Side-chain swaps in a minibinder against archaeal ribonuclease P protein component 4

Target, archaeal ribonuclease P protein component 4 (possibly one domain of it): MKRIAAKRIQRLFRLAETIAHEKLHYANRYVELARKISMKYNVRIPSHLKRCFCKHCYTYLVPGKNCRVRLRSNRFPHVTITCYTCSKIIRYPYNTPRPPKRGGLADQNPRKHVTPTRPSSNTPRRTE

Starting binder, 72 residues: QLSELLLDPRFRFIKVLYEKDDLEAGRRAFRKSLEIVKAKFGEGSKEVEELIEMKRETLAEYEEDLAEEESQ

Predicted structure:
């Protein structure tokens, strides 16, 4: 049952995302149902989905409509979300190790090319 | 109430189906949603067609989940 509940939660968040930009209040209902399922079956909502709603008032968060998102790098990278529905602030780090996205080039810096050391040879010795 | 039924007919169907985990209750809730959408947009409207397709997808996934659970 827990695996099915997790699938239901994910589907409900997909439905919320689909409708949120047109009808924000409808997205809140999908989030409410997902939270009920999470509590009923003791299934954790994944962190990336938990970030879609305010942890204080549980409204679905749409940047530019009902919340403001700011990137901070004062001491460490983190995200600050100000929820306009309840006026509270949510903070979380965003510098989480992730697999690289497809198609990204690592670096195109045309600086001097300094070739470091060559690999050393490894010749095992057999005596005895 | 009526205003809640008019807000999102897909939500009413999904809410009943998932909260009760009951296929028959979900089908009854869908029929109510379908009648409201038909009355508002017309029986042959794209809104009715989209709602019927959403039901088909939802119930297919629901039945797959039940079969998977029973095989464990």
């Amino acid at each position: 049952m827990k695996r099915i509940a997790a699938k239901r939660i994910q589907r409900l968040f997909r439905l919320a995302e689909t409708i949120a930009h047109e009808k924000l209040h409808y997205a809140n209902r999908y989030v409410e149902l997902a939270r009920k399922i999470s509590m009923k079956y003791n299934v954790r909502i994944p962190s990336h989905l938990k970030r879609c709603f305010c942890k204080h008032c549980y409204t679905y968060l749409v940047p530019g409509k009902n919340c403001r998102v700011r990137l901070r790098s004062n001491r460490f990278p983190h995200v600050t979300i100000t929820c306009y529905t309840c006026s509270k602030i949510i903070r979380y780090p965003y510098n989480t190790p992730r697999p690289p996205k497809r198609g990204g080039l690592a670096d195109q810096n045309p600086r001097k090319h300094v070739t470091p050391t060559r690999p050393s040879s490894n010749t095992p010795r057999r005596t005895e | 109430q009526l205003s809640e039924l008019l807000l999102d007919p897909r939500f009413r169907f999904i809410k009943v189906l998932y909260e009760k985990d009951d296929l028959e209750a979900g089908r009854r809730a869908f029929r109510k949603s379908l009648e409201i959408v038909k009355a508002k947009f017309g029986e042959g409207s794209k809104e009715v067609e989209e709602l019927i397709e959403m039901k088909r997808e939802t119930l297919a996934e629901y039945e797959e989940d039940l079969a998977e659970e029973e095989s464990q």

The site is largely helical and rich in positive charge. Binder helix 1 lies against target Y26, R29, Y30 and L33 and reaches R8, L12 and I37, while acidic residues on binder helix 3 meet target R3, K7, R8 and R11. All structures and outcomes here come from computation, not from experiment. Every swap is in the binder, and each trial is compared with the parent sequence, the best design up to that point.

Trial 1 combines F11Y in helix 1 with E53R in helix 3, and the variant is predicted to bind better. Binder Y11 rests on target R29, Y30 and L33 just as phenylalanine does, and position 53 has no stable contact before or after. Binder K15, E61 and Y62 gain packing on target L33, R11 and R8 respectively, while the hydrogen bond from binder T58 to target R11 and the salt bridge from binder D65 to target K7 disappear. Neither swap can be credited alone, and both enter the parent sequence.

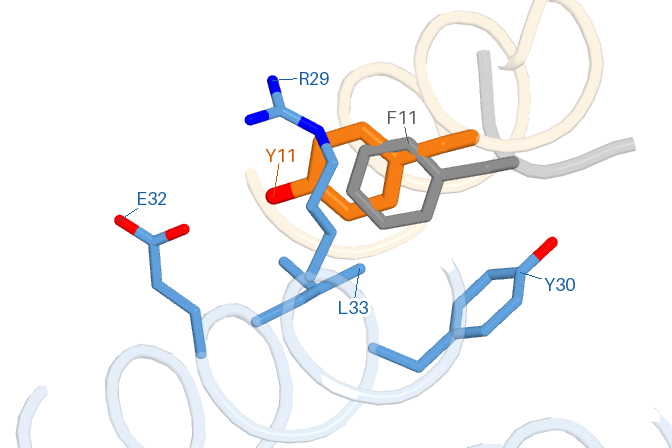
F11Y beside target R29, Y30, E32 and L33, with the old side chain gray, the new one orange and target residues blue. The close-ups each come from a single predicted structure, whose polar contacts are dashed; the text counts only contacts that most of the models share.

Trial 2 pairs Y11V with E61H, and predicted affinity is severely compromised. The variant has no reliable pose, so only the parent's contacts can suggest why. Valine probably cannot cover target R29, Y30 and L33 as a ring does, and histidine gives up the negative charge that pairs binder E61 with target R11. The parent sequence stays.

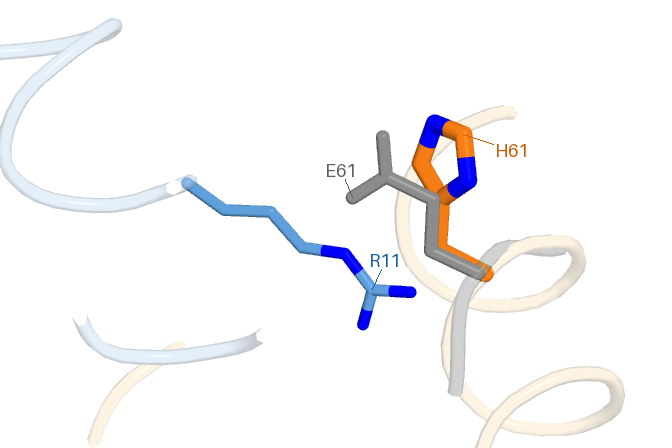
E61H near target R11, with the variant laid onto the parent's pose.

In trial 3, E4G and E61K together give far lower computed affinity. No dependable binding mode emerges, and the pair is dropped. In the parent, binder E4 and E61 form salt bridges with target R29 and R11. Glycine removes one charge and tends to loosen a helix, while lysine sets a positive charge against an arginine. Either could account for the loss.

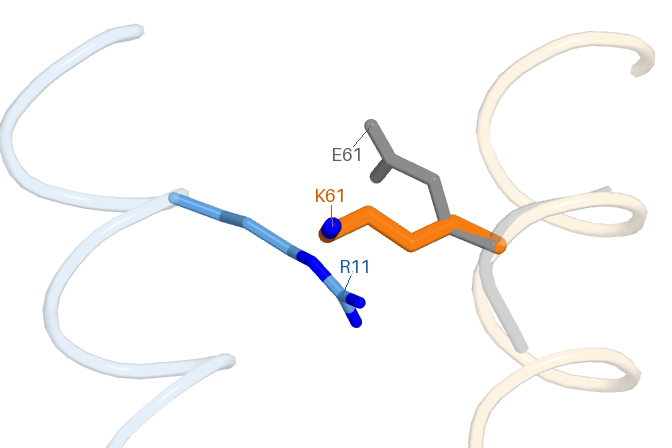
E61K near target R11, superimposed on the parent's pose.

Trial 4 makes the single swap E19D, and the variant is modelled to bind far worse. Binder E19, in helix 1, packs against target L33 and makes a backbone hydrogen bond to target K40, whereas the variant cannot be placed with confidence. Aspartate keeps the charge but is one methylene shorter and less suited to a helix, so reach or helix stability probably matters here. E19 is retained.

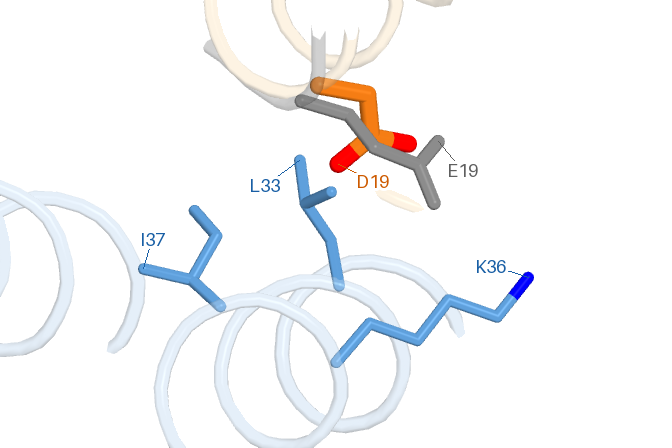
E19D with target L33, K36 and I37, overlaid on the parent's pose.

Trial 5 introduces L7V in helix 1, and expected affinity is essentially unaltered. Leucine packs on target Y26 and makes a backbone hydrogen bond to it, while the smaller valine only grazes target Y26 and R29. Binder L5 takes over the bond to Y26, and binder Y11 and Y18 add hydrogen bonds to target Y30 and R11. These gains appear to offset losses at binder K15, E61 and D65. The parent sequence keeps L7.

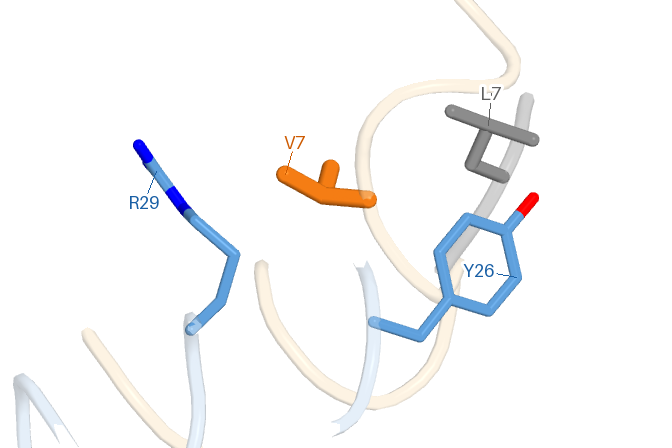
L7V beside target Y26 and R29, with the old binder laid onto the new pose.

With K15W and Y18R in trial 6, predicted affinity turns out far lower. The variant's position is uncertain, and neither swap is kept. In the parent's helix 1, K15 lies on target L33 close to the like charge of target K36, and Y18 packs against target R8, L12 and I37. Arginine at position 18 trades a ring for a positive charge beside R8, a plausible cause, although the bulky tryptophan may also contribute.

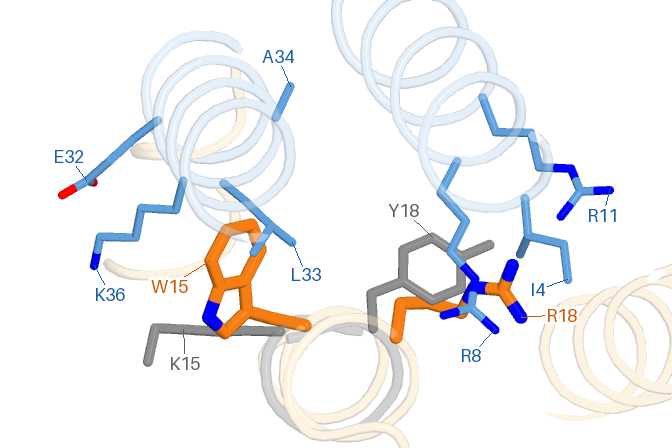
Y18R and K15W on the parent's pose, among target I4, R8, R11, E32, L33, A34 and K36.

Trial 7 tests I14F in helix 1, and the variant is computed to bind worse. Binder I14 only brushes the hydrophobic patch of target L12, L15, Y30 and L33. A larger side chain might seem to fill that space, but phenylalanine yields no trustworthy pose, perhaps because its rigid ring fits poorly. Isoleucine stays.

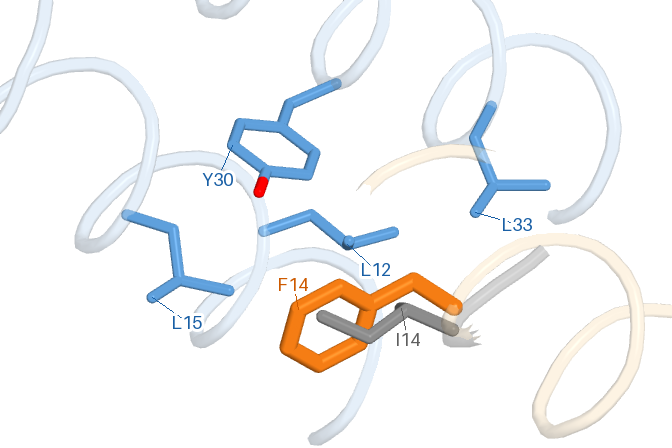
I14F facing target L12, L15, Y30 and L33.

Trial 8 makes F41Y in helix 2, and modelled affinity is compromised. Binder F41 has no lasting contact with the target, and the variant is not convincingly docked, so the contacts do not explain the result. The added hydroxyl may disturb the binder's own packing. The swap is discarded.

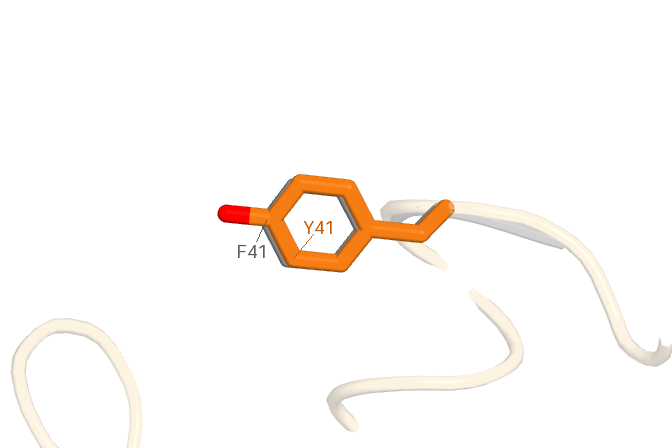
F41Y on the parent's pose, with no target residue close enough to be drawn.

Following D8G and K15Q in trial 9, expected affinity is far lower. No clear pose is found, and the parent sequence stands. Binder D8, in helix 1, packs on target Y26 and makes a backbone hydrogen bond to it, and glycine removes the side chain and may weaken the helix. Glutamine at position 15 should ease repulsion from target K36, but any such benefit does not rescue the pair.

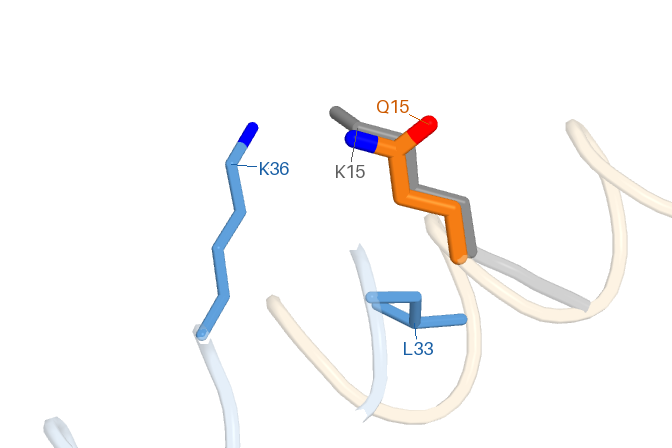
K15Q near target L33 and K36, superimposed on the parent's pose.

Trial 10 combines L7M and K15L, and the variant is predicted to bind much worse. Its placement is unreliable, and it is set aside. Methionine offers target Y26 a more flexible partner than leucine does, and leucine at position 15 offers target L33 an uncharged one. Both look chemically reasonable, and the parent's contacts give no clear reason for the loss.

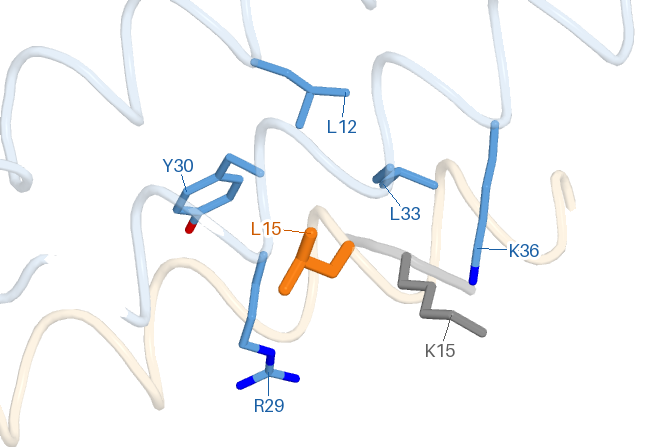
K15L among target L12, R29, Y30, L33 and K36.

Trial 11 pairs I14V with E64D, and computed affinity is compromised. Binder V14 packs on target L15, while position 64 in helix 3 loses its slight contact with target R11. Binder E61 and D65 gain salt bridges to target R14 and K7, but D65 loses target R8, binder K15 leaves target L33, and binder E19 loses its bond to target K40. The losses apparently outweigh the gains, and the pair is not kept. With I14F, this tentatively suggests that isoleucine is about the right size at position 14.

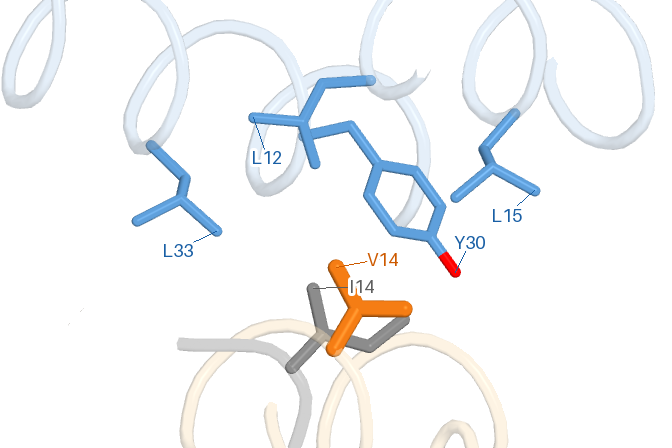
I14V facing target L12, L15, Y30 and L33.

With E4K and E69L in trial 12, modelled affinity turns out far lower. The complex is poorly defined, and both swaps are dropped. Lysine replaces the salt bridge from binder E4 to target R29 with likely repulsion. Leucine could in principle pack on target I4, as binder E69 in helix 3 does, but it removes another acid facing a basic surface.

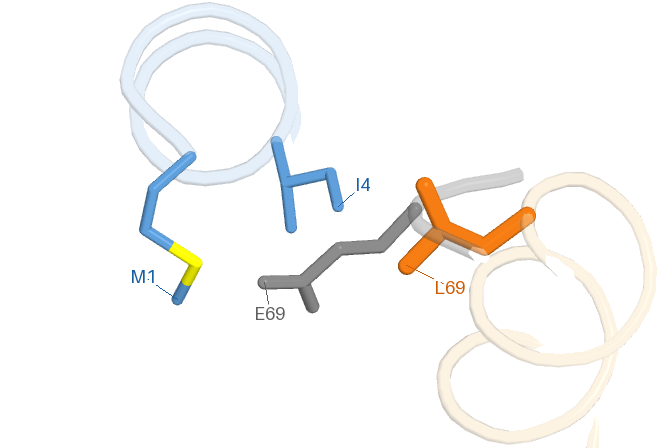
E69L near target M1 and I4, overlaid on the parent's pose.

Trial 13 makes D21S and E69K, and the variant is expected to bind far worse. No credible pose results, so the parent sequence is unchanged. Binder D21, in a loop, forms a salt bridge with target R8 that serine cannot make, and lysine at position 69 brings positive charge toward target I4 and the basic residues around it. A poorer charge match is the likely explanation.

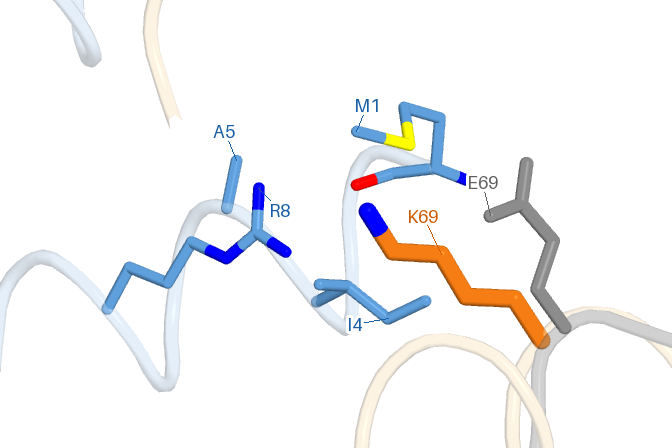
E69K on the parent's pose, with target M1, I4, A5 and R8.

Trial 14 combines K15I and D21W, and predicted affinity is heavily compromised. The binder has no well-supported placement, and the pair is rejected. Tryptophan, like serine, forfeits the salt bridge from binder D21 to target R8, and isoleucine changes the side chain resting on target L33. Every replacement of binder K15 so far comes with a second swap, so its own role is unresolved.

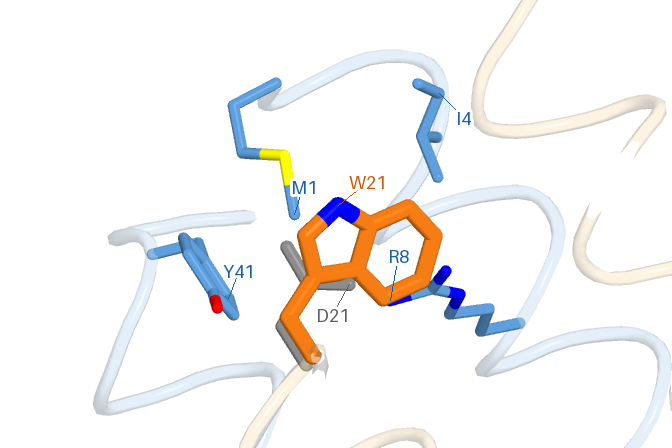
D21W near target M1, I4, R8 and Y41, laid onto the parent's pose.

After R10M and Y11D in trial 15, computed affinity is lower. The pose is again uncertain, and neither swap is carried forward. Methionine removes a like-charge approach between binder R10 and target K23, but aspartate takes away the ring lying on target R29, Y30 and L33. Together with the Y11V variant, this suggests a need for an aromatic side chain at position 11, though neither trial isolates it.

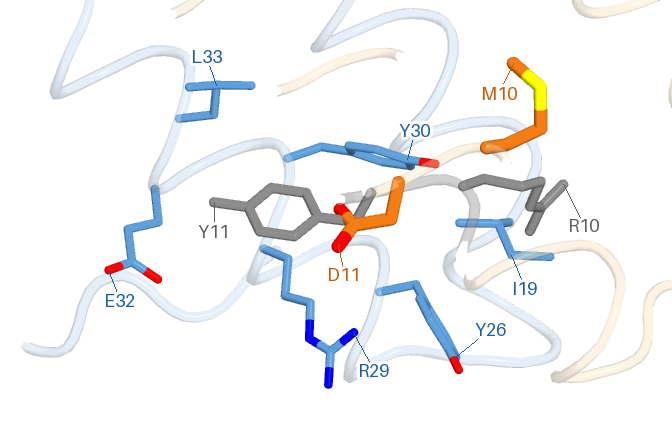
Y11D and R10M with target I19, Y26, R29, Y30, E32 and L33.

Trial 16 pairs D8E with K55W, and the variant is predicted to bind far better. Binder E8 still packs on and hydrogen bonds to target Y26, and it adds a salt bridge to target R29, plausibly through its longer reach. Position 55 in helix 3 has no persistent contact either way. The pose shifts: binder L7 gains target I19 and K23, binder Y11 trades target L33 for Y26, and binder D65 loses its salt bridges to target R8 and R11. The contacts point to D8E, but an indirect effect of K55W cannot be excluded. Both join the parent sequence.

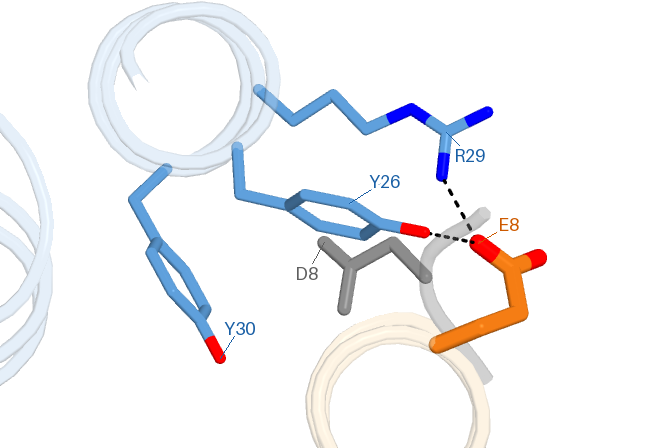
D8E beside target Y26, R29 and Y30.

Trial 17 introduces T58I in helix 3, and modelled affinity is improved. In the current parent, binder T58 again hydrogen bonds to target R11 and also packs on it, whereas isoleucine makes no regular contact. Binder D65 now packs on target R8 and regains salt bridges to R8 and R11. Binder E61 loses its salt bridge to target R11, D65 its bridge to target K7, and binder E69 a hydrogen bond to the backbone of target M1. The benefit seems indirect, perhaps because R11 is freed to pair with D65. The swap is kept.

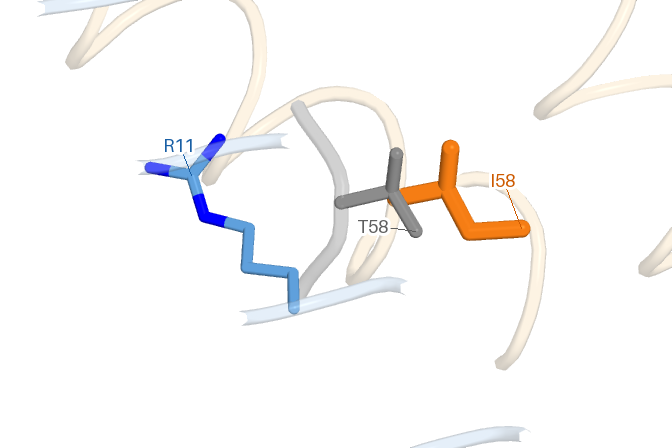
T58I near target R11.

The best design carries D8E, F11Y, E53R, K55W and T58I. It has a confidently modelled interface and is predicted to bind far better than the starting binder.

Final sequence: QLSELLLEPRYRFIKVLYEKDDLEAGRRAFRKSLEIVKAKFGEGSKEVEELIRMWREILAEYEEDLAEEESQ

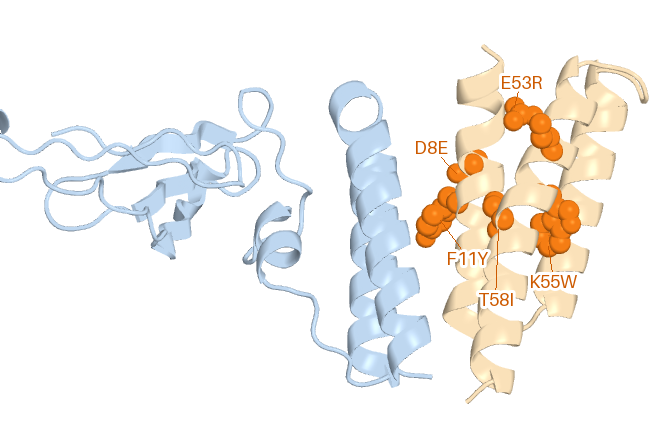
The whole final complex, with the target pale blue, the binder pale orange and side chains that differ from the start as orange spheres.

For this target, the predictions favor aromatic packing flanked by acidic side chains. On binder helix 1, they favor a ring at position 11 against target Y26, R29 and Y30, and tyrosine at 18 against target R8, L12 and I37, with a hydrogen bond to R11. Leucine at 7 lies on target K23 and Y26, with valine tolerated in an earlier parent, and isoleucine is preferred at 14. Glutamates at binder positions 4, 8 and 19 pair with target K23, R29 and K36, and loop residue D21 pairs with target R8. On helix 3, binder D65 bridges to target R8 and R11 and binder E68 to target K7, while binder E61, Y62 and E69 pack on target R11, R8 and I4. Isoleucine is favored over threonine at 58.

The predictions disfavor shortening binder E19, placing phenylalanine at 14 and adding a hydroxyl at 41. Less certainly, because the evidence comes from paired swaps, they disfavor losing the rings at 11 and 18, replacing K15, and removing or reversing the negative charges that face this basic surface.